# An antibody Fv against a Flammeovirga DUF4911 protein

Target, a DUF4911 domain-containing protein from Flammeovirga: MSIYHSLFDLMLGKWMLFHNKNYPSGKILKITTAWIDYLNTYQLSITIQQTEQESTLVRIPLEYDSEDYYIKLLRGSLGVLFDSKEELDEELVSQH

Starting Fv: VH: QVQLQQSGGGSVKPGGSLKLSCSASGFKISNYKMSWVRQTPEKRLEWVASMAYLDYTDYPDTVKGRFTISRDTVKNIVYLQMSSLRSEDTAMYYCVRSRVFGTYWGQGTTVTVSS VL: DVLLTQTPLSLPVSLGEQASISCRSSQSLLDSFGDNDLEWYLQKPGQSPKLLIYKASNRFSGVPDRFSGSGSGTDFTLKISRVEAEDLGIYYCFQDLKLPYTFGGGTKLEIK

Structure prediction before any mutation:
């Protein structure tokens, strides 16, 4: 496991808006990575909470090189992180 | 409304230094990937720096070690410190907020490096 | 490095004509989400570049529907169905999938 695992703890509780609009926005509850044998690649799993009652597990298969998925999060390649739901909601309104 | 107001720029001799500023309003720079992009006199566009989450930075090899992106999240200002400047660094420098559903550019700041 | 090759370099048109600009990437721009990480920008004279198209085919808010993007992988096209005077300027494609992030060389759309 990469040294970047502890950096993901700093992202928990942030509110994510994915660049891909087909993925739900919401609060990051959990980030995990695992090698998936039948896919022959790493998979990044992000648990996103939309409401107090609703969450979604977003699965993103990655390239063979496992180091890239930590860096993709840090680079903002997957989406934008907000400190609060209010900030996320303001951005969603501005996108109309 | 998102606004990026740039300042700093000017003329320097080769080997000189400049610090560019980009004052942001309408959003918190800490929430977004901020970048610097330059446009040469030939109108070619070149990415030169980005700062993303947890202050993670990236640079192309052409400027790595010479340019440093930084920010002041209290004043909501992004900086580009340029050192060891060369004539090929002569360009219009743009501050850019990278996308969530869009990209916003500042007005540009001219940097001229000549003997 | 990902090289983006735009053609043509200069595109003279009459107002009301259709325009078509090509961007070819030396590497696939398909990302882990299945999106093509290619953007189109227009820089009008005296202005900063402005986003037109993101993810190869999605118009940014406020962009007229006469602009359309298409393509996948390595070959991308921007089309303007009926050129207006406000469309004149330099068009750039851009990729941010792989470092260093790179722009195409530009296509100048100008009046015949």
């Amino acid at each position: 496991m990469s040294i970047y695992h502890s950096l993901f703890d700093l992202m928990l509780g942030k509110w994510m808006l994915f660049h891909n609009k087909n993925y739900p926005s919401g609060k990051i509850l959990k980030i995990t990575t695992a090698w998936i044998d039948y896919l022959n690649t790493y998979q990044l799993s992000i648990t996103i909470q939309q409401t107090e009652q609703e969450s979604t597990l977003v699965r993103i298969p990655l390239e063979y090189d496992s180091e890239d998925y930590y860096i993709k999060l840090l680079r903002g390649s997957l989406g934008v992180l907000f400190d609060s739901k209010e900030e996320l909601d303001e951005e969603l309104v501005s996108q109309h | 409304q998102v606004q990026l107001q740039q300042s700093g720029g000017g003329s320097v001799k080769p080997g000189g230094s400049l610090k560019l500023s980009c004052s942001a309003s309408g959003f918190k720079i800490s929430n977004y990937k901020m970048s610097w992009v330059r446009q040469t006199p030939e109108k070619r566009l070149e990415w030169v720096a980005s700062m993303a989450y947890l202050d993670y930075t990236d640079y192309p090899d052409t400027v790595k070690g010479r340019f440093t992106i930084s920010r002041d999240t209290v004043k909501n200002i992004v900086y580009l410190q340029m050192s060891s400047l060369r004539s090929e660094d002569t360009a219009m420098y743009y501050c850019v907020r990278s996308r969530v559903f869009g990209t916003y550019w500042g007005q540009g700041t001219t940097v001229t490096v000549s003997s | 490095d990902v090289l983006l090759t735009q053609t043509p370099l200069s595109l003279p048109v009459s107002l009301g004509e259709q325009a078509s600009i090509s961007c070819r990437s030396s590497q696939s721009l398909l990302d882990s989400f299945g999106d093509n990480d290619l953007e189109w920008y227009l820089q009008k004279p005296g202005q900063s570049p402005k986003l037109l198209i993101y993810k190869a085919s999605n118009r940014f808010s406020g962009v007229p529907d006469r602009f359309s993007g298409s393509g996948s992988g390595t070959d991308f096209t921007l089309k303007i169905s009926r050129v207006e005077a406000e469309d004149l300027g330099i068009y750039y494609c851009f990729q941010d999938l792989k470092l260093p992030y790179t722009f195409g060389g530009g296509t100048k759309l100008e009046i015949k």

At the site, heavy CDR-H2 meets the target's helical Leu7, Leu10, Leu74 and Arg75. CDR-H1 and CDR-H3 cover strand residues Leu17, Val80 and Phe82 and reach Glu87 and Glu91, while light CDR-L1 lies by Asn20. Binder residues are labelled heavy or light and numbered sequentially along each chain; unlabelled residues are the target's. All structures and binding outcomes are predictions, untested by experiment.

## CDR-H2 around Leu74 and Arg75

The first mutant combines heavy Tyr53 to Pro, heavy Leu54 to Met and light Tyr101 to Arg, and predicted binding drops sharply. The original heavy residues both pack on Leu74, whereas light Tyr101 only grazes Arg75. Proline may disrupt the backbone hydrogen bond from heavy Tyr53 to Leu74, but the mutant has no reliable placement and the swaps cannot be judged separately.

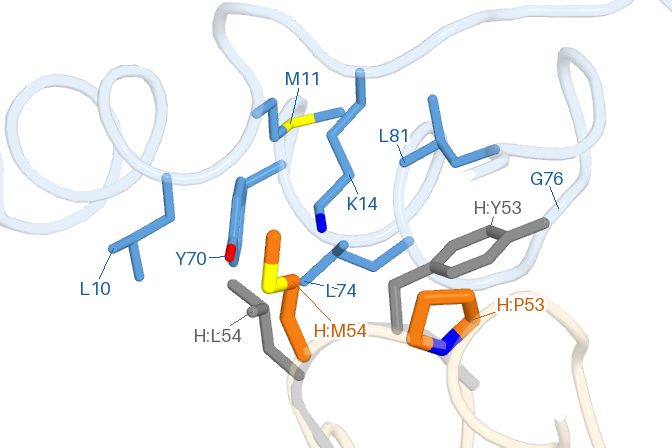
Heavy Tyr53 to Pro and Leu54 to Met near Leu10, Leu74 and Leu81, with old side chains gray, new ones orange and target residues blue. Dashes in these pictures mark polar contacts in a single prediction; the text goes by what most predictions agree on, which may be fewer bonds.

For heavy Tyr53 to Lys alone, the takeaway is that predicted binding deteriorates badly. The tyrosine lies against Leu74, Gly76, Val80 and Leu81 and hydrogen-bonds to the backbone of Gly79 and Leu81. Lysine gives no dependable structure, plausibly because a charge is costly among these nonpolar groups.

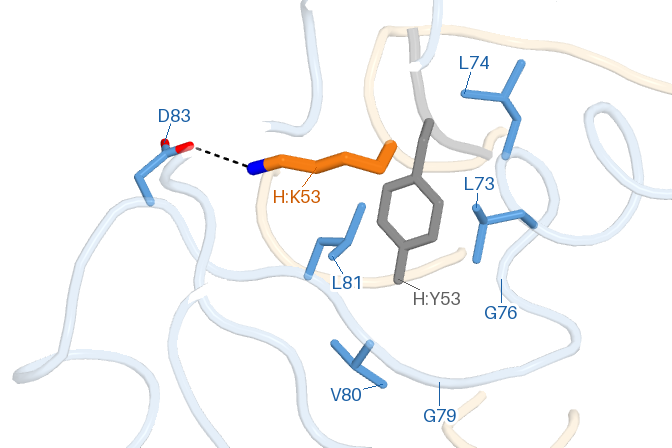
Heavy Tyr53 to Lys beside Leu74, Val80 and Leu81.

Per the model, heavy Asp58 to Gln probably impairs recognition severely. Aspartate forms a salt bridge with Arg75 that a neutral amide cannot reproduce. Losing that charge pair is the likely cause, although the new binding mode is uncertain.

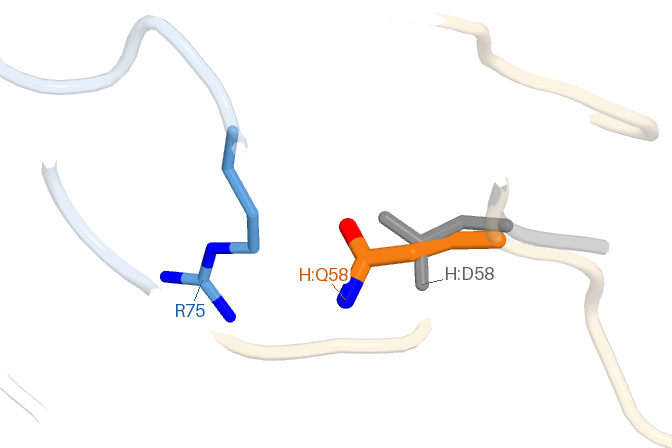
Heavy Asp58 to Gln next to Arg75.

## The light-chain edge and the heavy loops

Relative to the current lead, still the starting Fv, light Phe33 to Asn makes the modelled interaction weaker. The ring touches Phe18, Asn20, Tyr23, Ile60 and Leu78. A small amide may give up that coverage without adequate compensation, but the complex is too uncertain to tell.

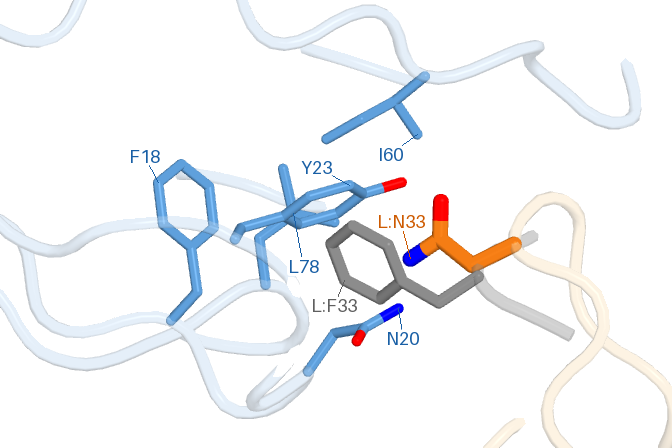
Light Phe33 to Asn near Phe18, Asn20, Tyr23 and Leu78.

Heavy Leu54 to Ile is expected to lower affinity. Leucine nestles against Leu7, Leu10 and Leu74, and the mutant cannot be placed reliably. Both side chains are hydrophobic, so the loss suggests that shape matters: isoleucine branches closer to the backbone.

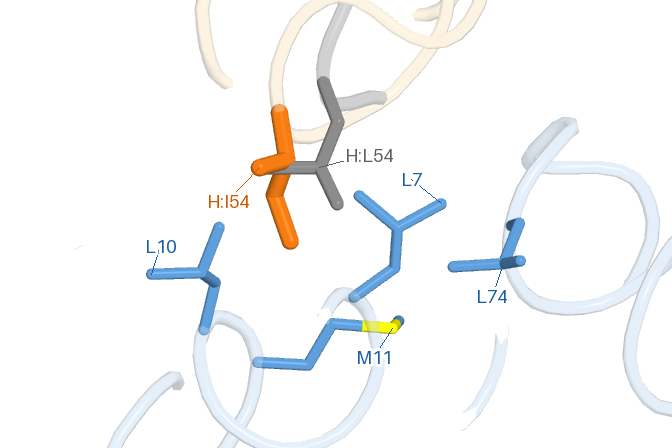
Heavy Leu54 to Ile among Leu7, Leu10 and Leu74.

Heavy Ile29 to Val keeps predicted binding steady. Neither residue makes lasting contact with the target, and a lost contact between light Phe33 and Phe18 has no evident cost. The swap is not retained.

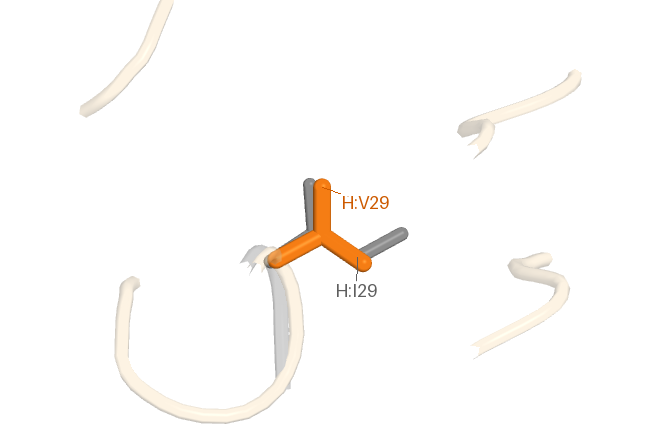
Heavy Ile29 to Val, with no target residue close enough to draw.

With light Asn58 to Gln, computed binding also holds steady. Asparagine only brushes Lys21, and glutamine has no persistent partner. Heavy Phe101 trades contact with Lys21 for Glu91, and the current lead stays unchanged.

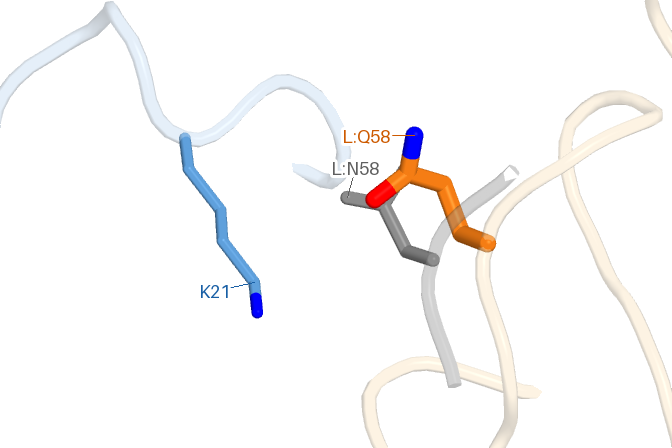
Light Asn58 to Gln near Lys21.

## CDR-H3 and the surrounding loops

Together, heavy Tyr56 to Phe, heavy Phe101 to Tyr and light Leu99 to Asn probably impair recognition greatly, according to the model. Heavy Tyr56 and light Leu99 both flank Arg75, while heavy Phe101 rests on Leu17, Lys21 and Gln95. Removing one hydroxyl, adding another and making a leucine polar could each disturb packing. No trustworthy structure emerges, and no single swap can be blamed.

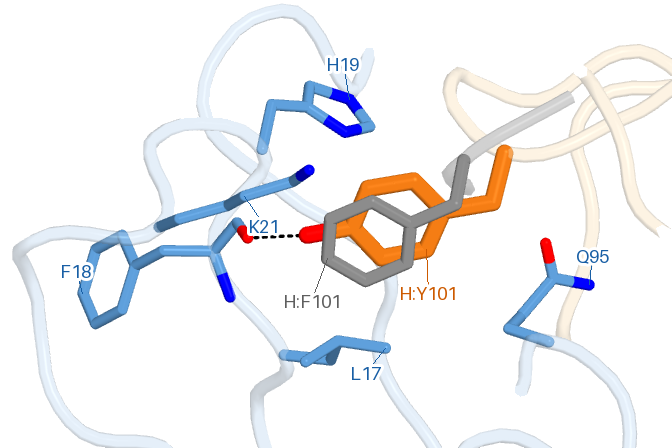
Heavy Phe101 to Tyr near Leu17, Lys21 and Gln95.

Combining heavy Asn31 to Gly, heavy Phe101 to Asp and light Phe33 to Tyr makes the predicted interaction much weaker. Glycine removes the amide that hydrogen-bonds to Glu87, aspartate replaces a ring on Leu17 with a charge, and tyrosine adds a hydroxyl to the ring by Asn20. The placement is unresolved, as is each swap's share of the loss.

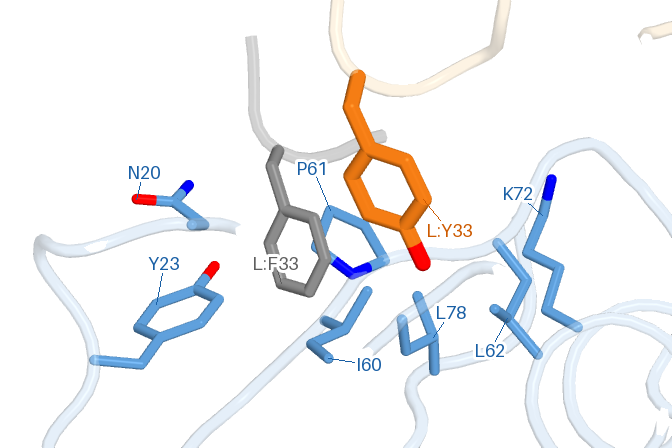
Light Phe33 to Tyr near Asn20, Tyr23, Ile60 and Leu78.

Heavy Arg99 to Gly is expected to raise affinity, and this mutant becomes the current lead. Both residues merely skim His19 and Val80. Elsewhere, heavy Val100 gains packing on Phe18 and light Phe33 gains a backbone hydrogen bond to Asn20, while heavy Phe101 leaves Lys21. Removing a bulky, little-used side chain may let CDR-H3 settle more closely.

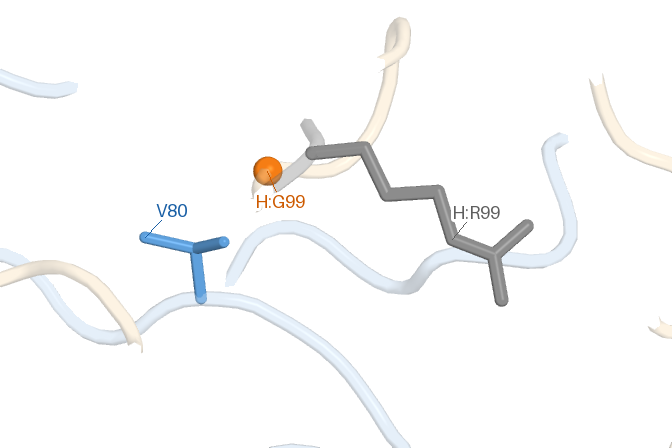
Heavy Arg99 to Gly beside Val80.

## CDR-H2 and the helical face

Heavy Ala52 to Glu lowers predicted binding steeply. Alanine sits directly against Arg75, and glutamate yields no convincing complex despite its complementary charge. There is probably too little room for the longer side chain.

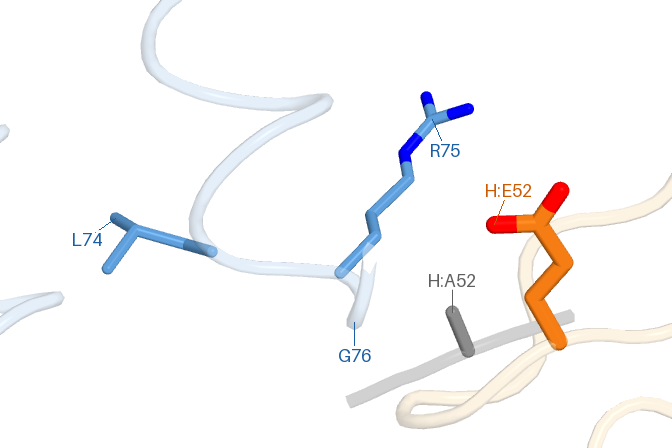
Heavy Ala52 to Glu by Leu74, Arg75 and Gly76.

With heavy Leu54 to Lys, modelled binding deteriorates. Lysine still packs on Leu10 and Leu74 but loses Leu7. Heavy Tyr53 picks up Leu10 and light Ser32 hydrogen-bonds to Lys72, without making up the difference. As with isoleucine, the side chain seems to fit this leucine cluster less well.

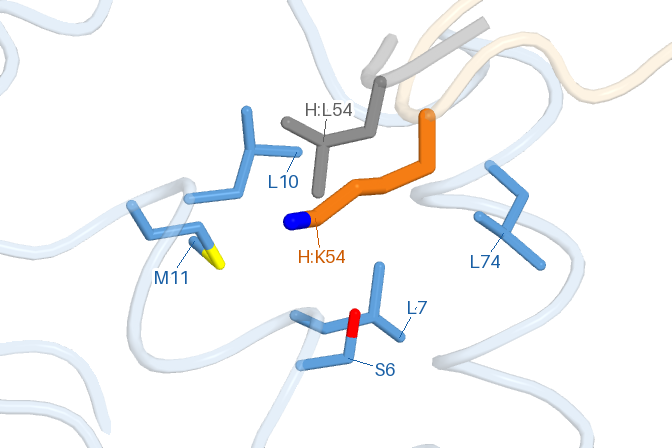
Heavy Leu54 to Lys facing Leu7, Leu10 and Leu74.

Per the model, heavy Tyr53 to Leu probably enhances recognition greatly, and it joins heavy Gly99 in the current lead. Leucine keeps the backbone hydrogen bond to Leu74 and packing on Leu74 and Leu81, and it adds Leu7 and Leu10. Heavy Leu54 also reaches Ser6.

The gain comes despite losing the tyrosine's contacts with Gly76 and Val80 and its hydrogen bonds to the Gly79–Leu81 backbone. Hydrogen bonds from heavy Lys33 to Arg75 and from CDR-L1 to Asn20 also disappear. Given the lysine result at this position, nonpolar fit appears to matter more here than polar side-chain contacts.

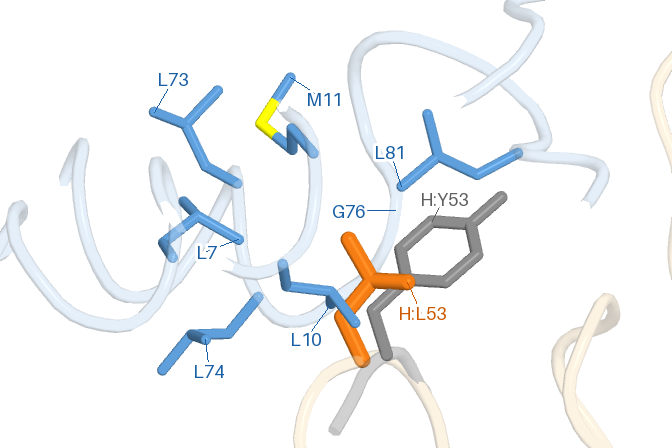
Heavy Tyr53 to Leu among Leu7, Leu10, Leu74 and Leu81.

Against this lead, heavy Tyr56 to Trp makes the computed interaction far weaker. Both rings pack on Ile71, Leu74 and Arg75, but heavy Leu53 loses Leu10 and heavy Leu54 loses Ser6. The larger ring may nudge CDR-H2 off that helix. Regained contacts, from heavy Lys33 to Arg75 and from light Phe33 to Phe18 and Asn20, do not compensate.

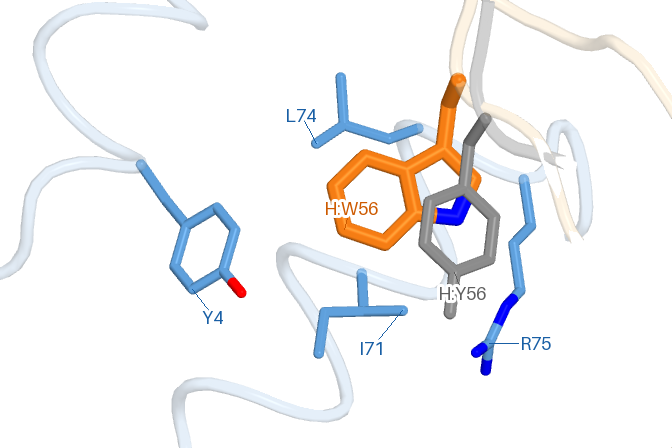
Heavy Tyr56 to Trp against Ile71, Leu74 and Arg75.

## The light loops and CDR-H1

Light Ser61 to His is expected to leave affinity intact. Serine grazes Ser94 and Gln95, and histidine just reaches Gln95 and His96. Heavy Lys33 recovers its hydrogen bond to the Arg75 backbone with no net benefit, and the swap is not carried forward.

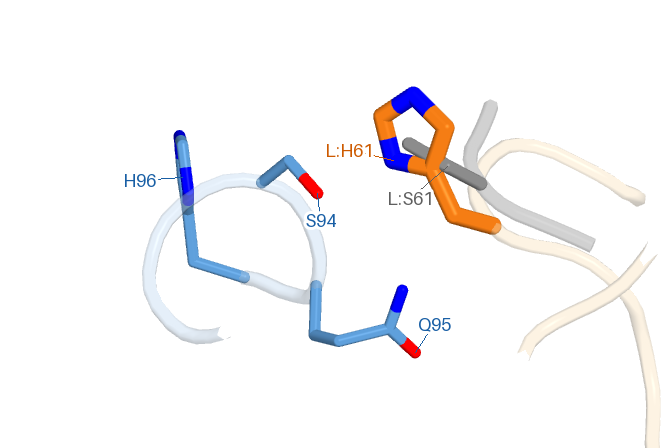
Light Ser61 to His near Ser94, Gln95 and His96.

Together, heavy Asn31 to Ser, light Phe33 to Asp and light Leu97 to Arg raise predicted binding, and all are kept. Heavy Asn31 makes only glancing contacts in the current lead, whereas serine hydrogen-bonds to the Leu81 backbone. Light Asp33 gives up Tyr23 and Leu78 but hydrogen-bonds to Asn20. Light Arg97 turns a position without steady contacts into a salt bridge with Glu63, though it sits near the like-charged Lys72. Heavy Lys33 also regains its bond to Arg75. The new polar pairings may outweigh the lost ring, but no swap can be credited alone.

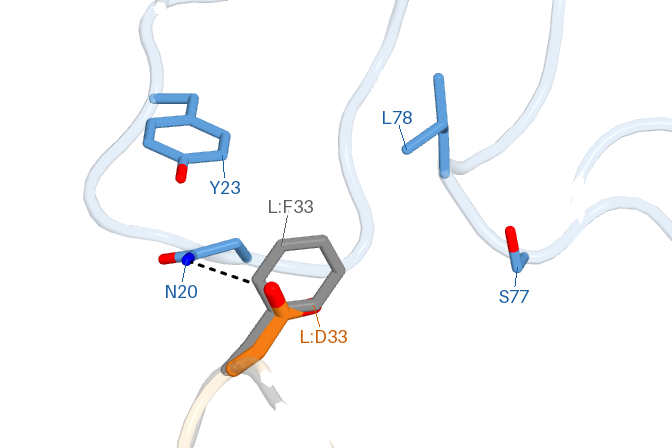
Light Phe33 to Asp near Asn20, Tyr23 and Leu78.

## The assembled interface

The best design carries heavy Ser31, Leu53 and Gly99 with light Asp33 and Arg97. It is predicted to bind far better than the starting Fv, through a confidently modelled interface.

Final Fv: VH: QVQLQQSGGGSVKPGGSLKLSCSASGFKISSYKMSWVRQTPEKRLEWVASMALLDYTDYPDTVKGRFTISRDTVKNIVYLQMSSLRSEDTAMYYCVRSGVFGTYWGQGTTVTVSS VL: DVLLTQTPLSLPVSLGEQASISCRSSQSLLDSDGDNDLEWYLQKPGQSPKLLIYKASNRFSGVPDRFSGSGSGTDFTLKISRVEAEDLGIYYCFQDRKLPYTFGGGTKLEIK

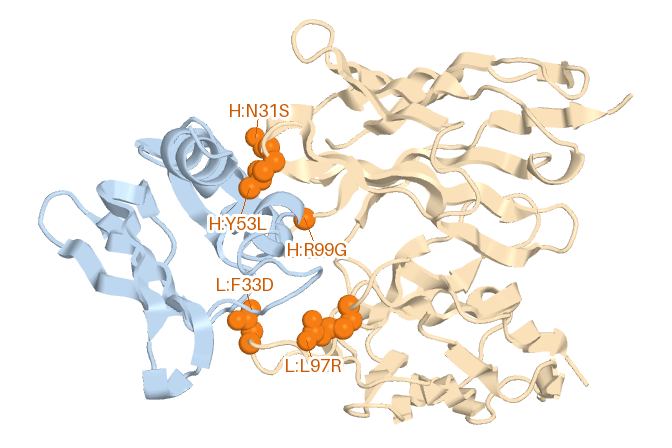
The final complex, with the target pale blue, the binder pale orange and side chains that differ from the start as orange spheres.

The predictions favor leucines at heavy positions 53 and 54, fitted against Leu7, Leu10 and Leu74. Around Arg75, they favor small heavy Ala52, aromatic heavy Tyr56 and acidic heavy Asp58. In CDR-H3, glycine at heavy 99 is preferred to arginine, with hydrophobic heavy Val100 and Phe101 covering Leu17.

At the rim, heavy Lys28 pairs with Asp83 and Glu87, and heavy Tyr32 hydrogen-bonds to Glu91. Heavy Ser31, light Asp33 and light Arg97 add polar contacts and are supported only as a set.

The predictions argue against lysine in the leucine cluster, isoleucine at heavy 54, glutamate at heavy 52, tryptophan at heavy 56, a neutral amide at heavy 58, and asparagine as a lone swap at light 33.